Variants of a minibinder against a DUF4426 domain protein

The target was a DUF4426 domain-containing protein from Alteromonadaceae.

Target sequence: MFKKLFCVLSFCLLFLSANTFAEQKKTLGPWEVHYIAFGTTFLQPEIARANNIVRSKSNALINISVLDRRTKEAQSVEISGRARNLLGNNKPLEFKEVKEGKAIYYLAVLNHDDKETYRFDIDIKQGNNTQKLQFQQLMYENED

Starting binder: MTYPGITLRLIRRNGDDYIVPAQIKKGMAVFNVDEDGRLEPNLFLAPTEEDFEPYYDEIREFVAILRAQ

Co-folded model of the target and the binder:
């Protein structure tokens, strides 16, 4: 009887955690927001240098783009945020706007330790519209 | 998998959507690939979308091969 109750509780806990992975796109009010994080060592040295990105196994590139939900047109926004590890260490994110034709991107670099999980809290504002993007990412120094 | 002139990596999204970081000599793009195989470029660190046009078939093939595994 007691072991069966434990198995049911464990199953419920696993079910609750299943919905937290792999989202790279969120609808936030009037926007469709795309986000990705990947290691800066993926960048060829020439590309990283041209963009003032220090390639390091401990540096991740955070890329955010904000689209109008209906038209899918890229939006210029005010963006700010932070990344917090599970120990509560808080790192501000410094976003740089990059425009490429009709596309608009917001890039930040996060320095991290191996296998460190970061929670991102990012504020996106345009005029009277304010939305918050939140996601979690496990960081690896060896991105195989 | 390496193709001449382009380096590709696959990141699987939730569901059938994929993100494909793609790198050529002139720059880099990130392609969102939907469940129908359509490519939606999020260009950054690249001069123009035209620099990637010669590689769209390779990008589609890469995703198709990995989906079949």
């Amino acid at each position: 009887m007691f072991k069966k109750l434990f198995c049911v509780l464990s199953f419920c806990l696993l079910f609750l955690s299943a919905n937290t992975f792999a989202e790279q796109k969120k609808t936030l009010g009037p926007w469709e927001v795309h986000y990705i994080a990947f290691g800066t060592t993926f960048l060829q040295p020439e590309i990283a240098r041209a963009n003032n990105i220090v390639r390091s196994k401990s540096n991740a590139l955070i890329n955010i783009s904000v689209l109008d939900r209906r038209t899918k047109e890229a939006q210029s926004v005010e963006i700010s945020g932070r990344a917090r590890n599970l120990l509560g260490n808080n790192k501000p994110l410094e976003f740089k706007e990059v425009k490429e034709g009709k596309a608009i991107y917001y890039l930040a670099v996060l320095n991290h330790d191996d296998k460190e999980t970061y929670r991102f809290d990012i504020d996106i504002k345009q005029g009277n519209n304010t939305q918050k993007l939140q996601f979690q990412q496990l960081m690896y120094e060896n991105e195989d | 998998m390496t193709y001449p002139g382009i380096t590709l990596r696959l990141i699987r999204r939730n569901g059938d959507d994929y993100i494909v970081p793609a790198q050529i000599k002139k720059g880099m793009a990130v392609f969102n690939v939907d469940e129908d195989g359509r490519l939606e470029p999020n260009l950054f660190l690249a001069p123009t979308e035209e620099d990637f046009e010669p590689y769209y078939d390779e990008i589609r093939e890469f995703v198709a091969i990995l989906r079949a595994q």

All structures and effects on binding described here are a model's plausible estimates, and none was measured.

1. The first mutant carried A22Q in the binder's third strand. The starting design had no reliable placement on the target, so Ala22 had no assignable partners. The mutant was predicted to bind more weakly, and the start remained the incumbent. Placement was still uncertain with glutamine, leaving no contacts to explain the loss.

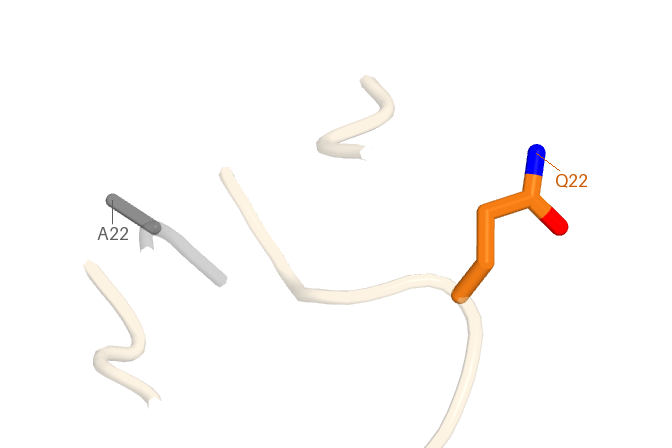
A22Q, with the old binder overlaid on the new pose, the old side chain gray and the new one orange; target residues, blue in close-ups, are too distant to appear here. Throughout, dashed lines are the polar contacts of just the one model drawn; only those that persist from model to model count as bonds in the text.

2. P21V+N42Q altered the third and fifth strands, again at residues whose partners could not be assigned. This mutant was predicted to bind far more tightly and became the incumbent. Val21 rested against target Phe42, and the backbone of binder Gln42 hydrogen-bonded to target Asn63. Valine generally suits a strand better than proline and offers a nonpolar surface to an aromatic ring, but this comparison could not separate the two replacements.

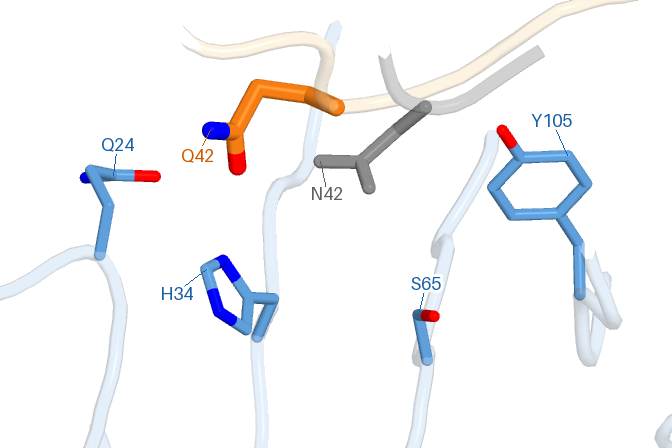
N42Q, with target Gln24, His34, Ser65 and Tyr105.

3. D16N removed the charge from a loop aspartate that had no lasting contact with the target. Predicted binding was essentially unchanged, and the incumbent stayed. Asn16 found no steady partner either, so the charge probably mattered little there.

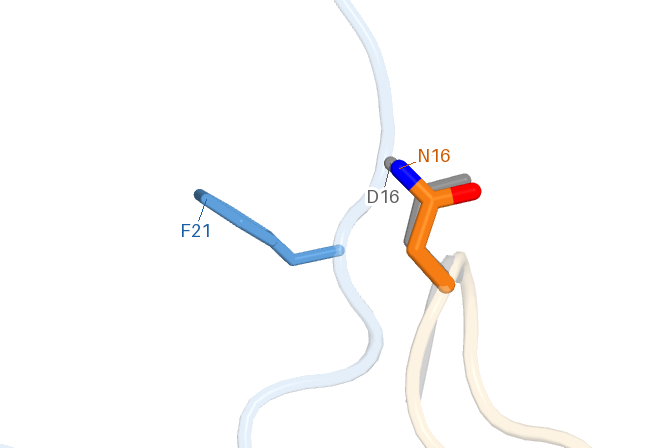
D16N, with target Phe21.

4. V30Y+N32Q enlarged two fourth-strand residues: Val30, which lay against target Phe38, and Asn32, which grazed target Gln24. The pair was predicted to bind more weakly and was dropped. Gln32 kept its faint contact, but Tyr30 met target Ile36 instead, and the binder shifted. Despite new contacts elsewhere, binder Ile11, Arg12 and Met28 lost their hold on target Phe42, Ala37 and Ile47, respectively. Tyrosine may have been too bulky, although it was not tested alone.

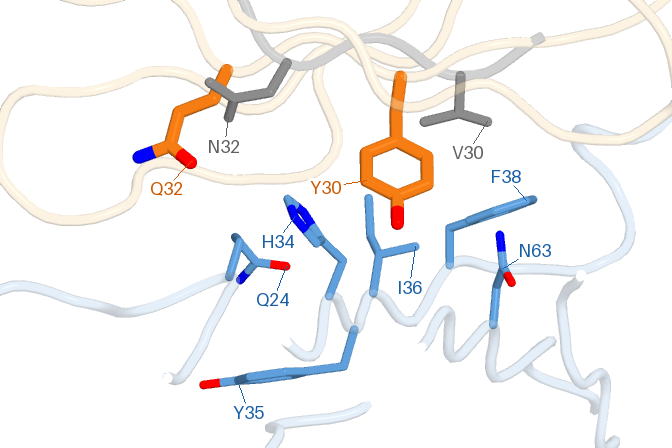
V30Y+N32Q, with target residues including Gln24, Ile36 and Phe38.

5. A46V put a branched side chain on a loop residue whose backbone hydrogen-bonded to target Glu100. Weaker binding was predicted, so the incumbent kept alanine. Val46 only brushed Glu100, and the binder also lost the salt bridge from Arg9 to target Asp144 and the hydrogen bond from Asn14 to target Ala22. Branching near the backbone probably hindered the loop's approach.

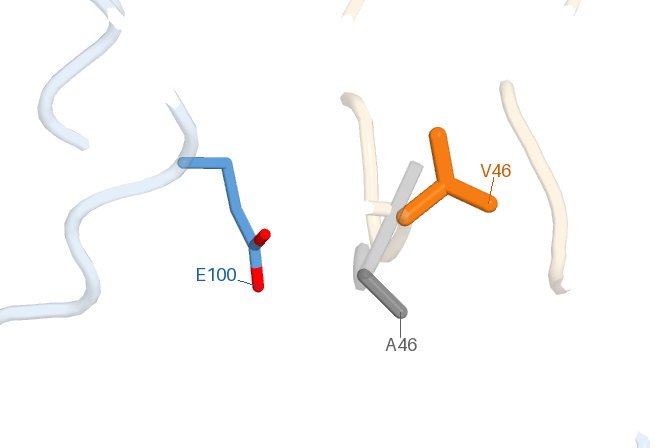
A46V, with target Glu100.

6. Q23Y replaced a third-strand glutamine that leaned on target Gln44. The mutant was predicted to bind more tightly and took over as incumbent. Tyr23 preserved that contact while also lying against target Phe42 and hydrogen-bonding to its backbone. Tyrosine's combination of a broad ring and a polar tip likely suited this partly aromatic, partly polar patch.

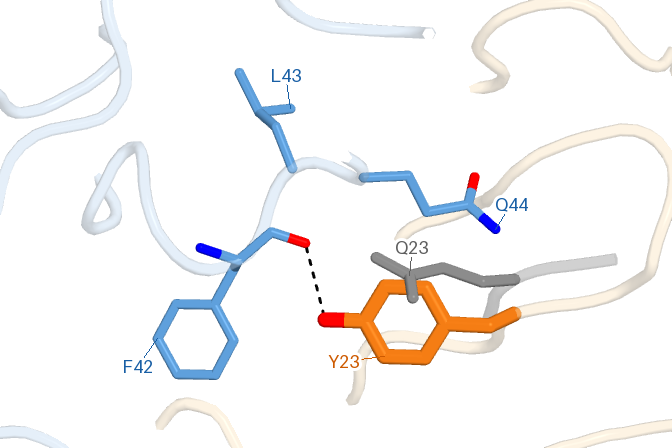
Q23Y, with target Phe42, Leu43 and Gln44.

7. N14D+Y23Q changed second-strand Asn14, which touched target Ala22, and Tyr23, which engaged target Phe42 and Gln44. The prediction was for weaker binding, and neither replacement was kept. Asp14 contacted target Glu23 and hydrogen-bonded to target Gln24, while binder Gln23 retained only the Gln44 contact. Given the preceding mutant, losing tyrosine was a likely cause; the aspartate's own effect remained unknown.

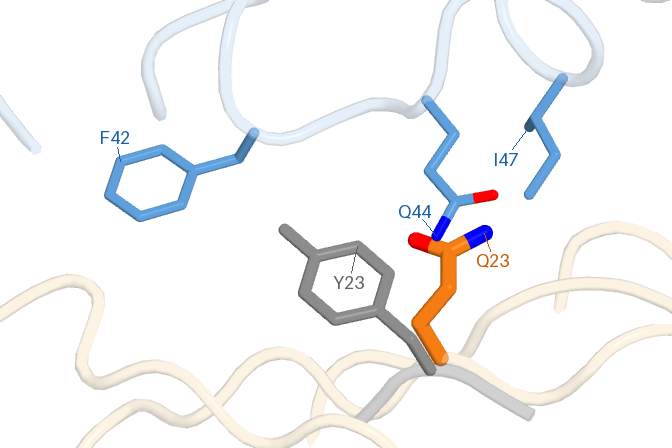
Y23Q, with target Phe42, Gln44 and Ile47.

8. A46G removed the methyl group from loop residue Ala46, whose backbone bonded to target Glu100. This mutant was predicted to bind far more tightly, making it the new incumbent. Gly46 formed the same hydrogen bond, so the contacts did not explain the gain. The order of glycine, then alanine, then valine suggested that the loop benefited from less bulk or more backbone freedom.

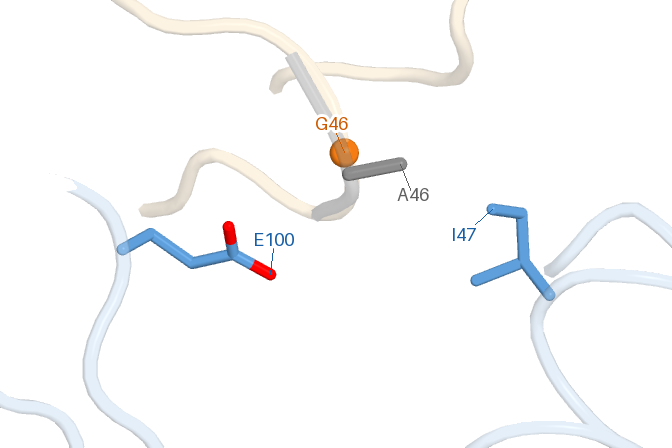
A46G, with target Ile47 and Glu100.

9. N14V placed a nonpolar residue where Asn14 hydrogen-bonded to the backbone of target Ala22. The mutant was predicted to bind about as tightly as the incumbent and was not adopted. Val14 sat against target Glu23 instead. Either that contact made up for the hydrogen bond, or the bond contributed little.

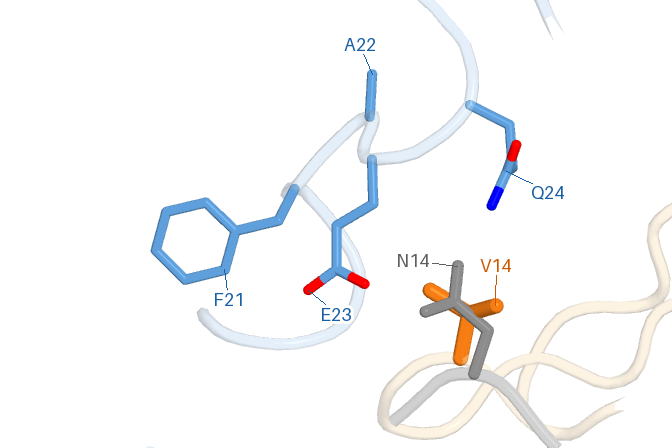
N14V, with target Phe21, Ala22, Glu23 and Gln24.

10. I24A shortened a third-strand isoleucine that only skimmed target Gln44. Predicted binding hardly moved, and isoleucine was retained. Ala24 had no persistent partner, and binder Asn14 lost its bond to target Ala22, suggesting that neither interaction bore much load.

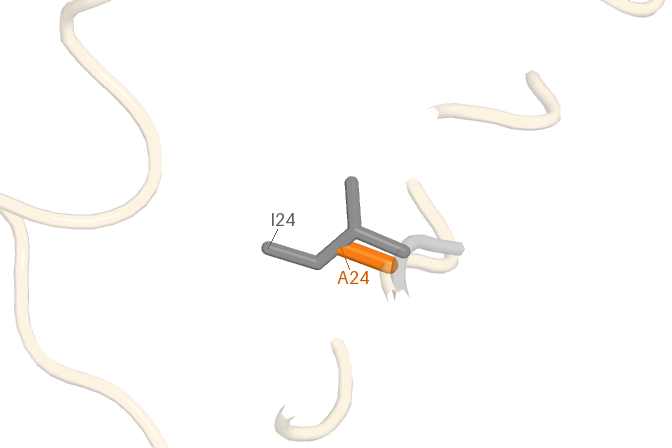
I24A, with no target residue near enough to be shown.

11. G15L+L45R changed loop residue Gly15, in faint contact with target Phe21, and fifth-strand Leu45, which rested on target Ile47. The mutant was predicted to bind more weakly, leaving the incumbent in place. Leu15 lay against target Thr20 and Phe21. Arg45 still reached Ile47, and added a hydrogen bond to target Asn51 and a salt bridge to target Glu100. These additions did not explain the loss, though new polar contacts may fail to repay the cost of stripping water from a charge.

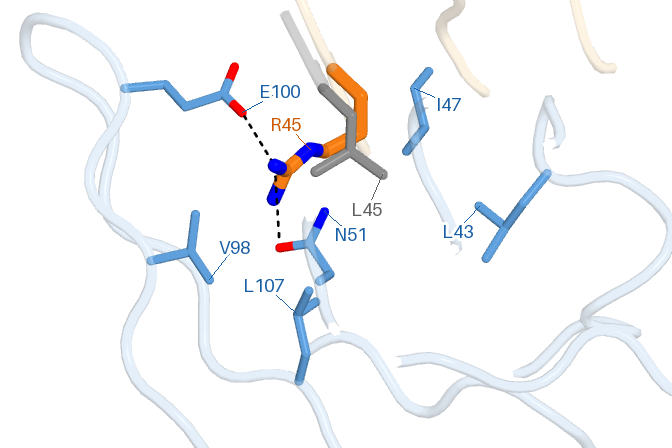
L45R in the double mutant, with target residues including Ile47, Asn51 and Glu100.

12. L45R was next made alone, replacing the same leucine beside target Ile47. It was predicted to bind far more weakly and was set aside. Arg45 again touched Ile47 and paired with target Glu100, but lacked the bond to Asn51. The largely nonpolar surroundings probably favored leucine over a charged group. The milder loss in the double mutant implied that G15L had partly cushioned the arginine.

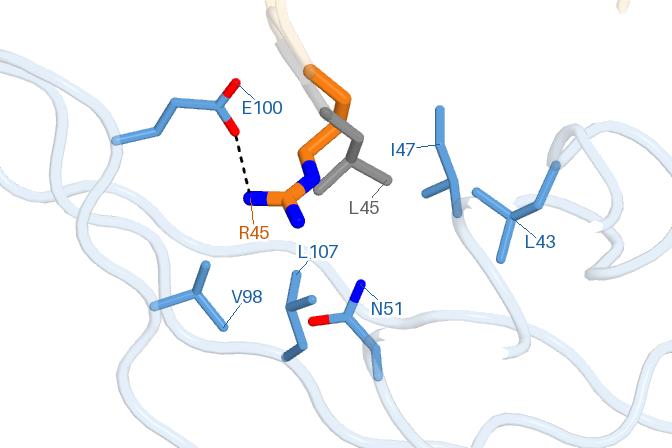
L45R alone, with target residues including Leu43, Ile47, Val98, Glu100 and Leu107.

13. Q42N restored the starting residue where binder Gln42 contacted target Ile36 and bonded through its backbone to target Asn63. No appreciable change in binding was predicted, and glutamine stayed. Asn42 also touched Ile36 and hydrogen-bonded to Asn63. The two amides seemed interchangeable, which pointed to P21V as the main source of the second mutant's gain, although the surrounding sequence had since changed.

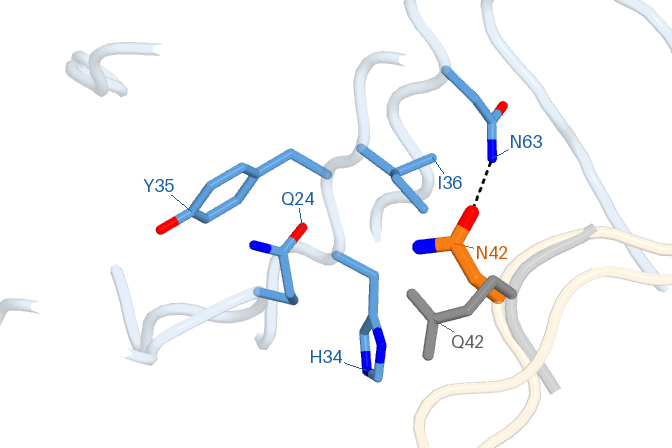
Q42N, with target residues including His34, Ile36 and Asn63.

14. F44L removed the ring from a fifth-strand residue whose backbone hydrogen-bonded to target Tyr105. The mutant was predicted to bind much as before, so the incumbent stood. Leu44 kept the bond, though binder Glu40 no longer rested on target His34. An interaction made through the backbone presumably depended little on which of these nonpolar side chains was attached.

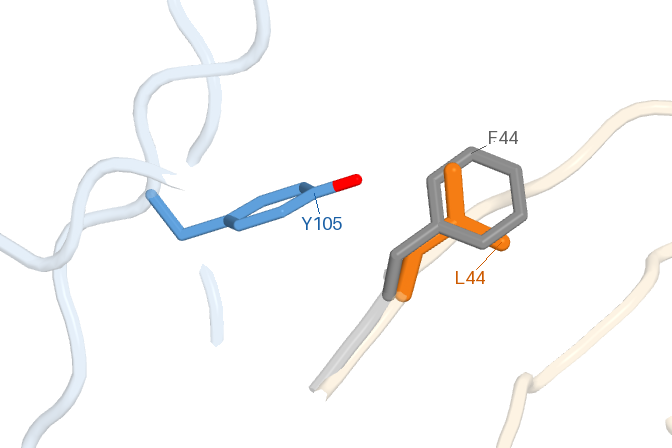
F44L, with target Tyr105.

15. G15S added a small polar side chain where Gly15 lightly touched target Phe21. Predicted binding stayed level, and the replacement was not carried forward. Ser15 made no steady contact, and the bond from binder Asn14 to target Ala22 again disappeared without evident cost. This edge of the interface appeared tolerant.

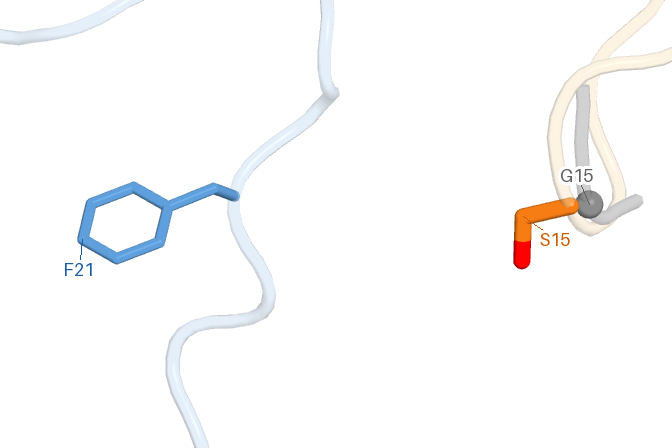
G15S, with target Phe21.

16. P47A replaced the loop proline next to binder Gly46, at a position with no stable target contact. The mutant was predicted to bind more tightly and became the incumbent. Ala47 just reached target Glu100, while elsewhere the backbone of binder Ile24 gained a hydrogen bond to target Gln44. Releasing proline's constraint may have let the binder settle more closely.

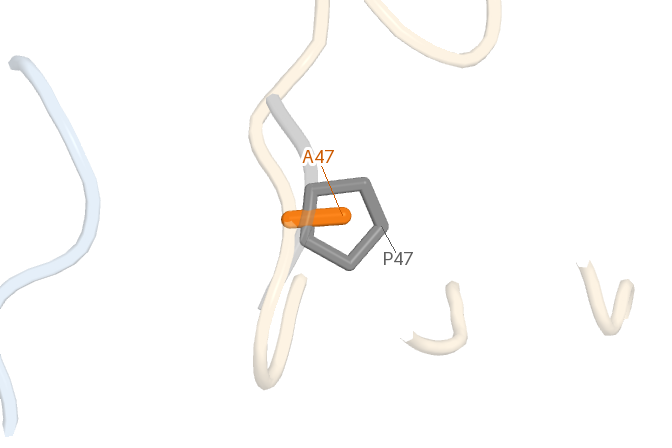
P47A, with no target residue within drawing range.

The best design overall carried P21V+Q23Y+N42Q+A46G+P47A. It had a confidently modelled interface and was predicted to bind far more tightly than the start.

Final binder: MTYPGITLRLIRRNGDDYIVVAYIKKGMAVFNVDEDGRLEPQLFLGATEEDFEPYYDEIREFVAILRAQ

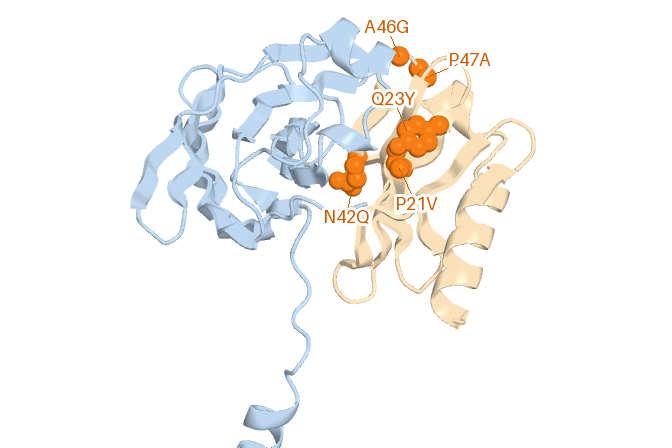
The final complex, with the target pale blue, the binder pale orange and side chains that differ from the start as orange spheres.

For this target, the predictions favored strands that cover its nonpolar side chains with nonpolar residues of their own. Binder Ile11, Val21 and Tyr23 gathered around target Phe42, with the tyrosine adding a hydrogen bond. Binder Ile11, Val30 and Leu43 covered target Phe38, binder Ile19 met target Ile36, and binder Met28 and Leu45 lay against target Ile47. Salt bridges joined binder Arg9, Arg12 and Glu40 to target Asp144, Glu143 and Lys25, respectively, although those binder positions were never varied.

The backbone also carried the interface, with binder positions 24, 42, 44 and 46 hydrogen-bonding to target Gln44, Asn63, Tyr105 and Glu100, respectively. The first three tolerated the side chains tried, and single replacements at binder positions 14 to 16 likewise made little difference. The loop beside target Glu100 was more selective, and the predictions favored small residues there, glycine at 46 and alanine at 47. They disfavored valine at binder position 46, proline at 47 and probably at 21, and enlarging positions 30 and 32 together. At binder position 45, they strongly preferred leucine to arginine, even when the arginine formed a salt bridge.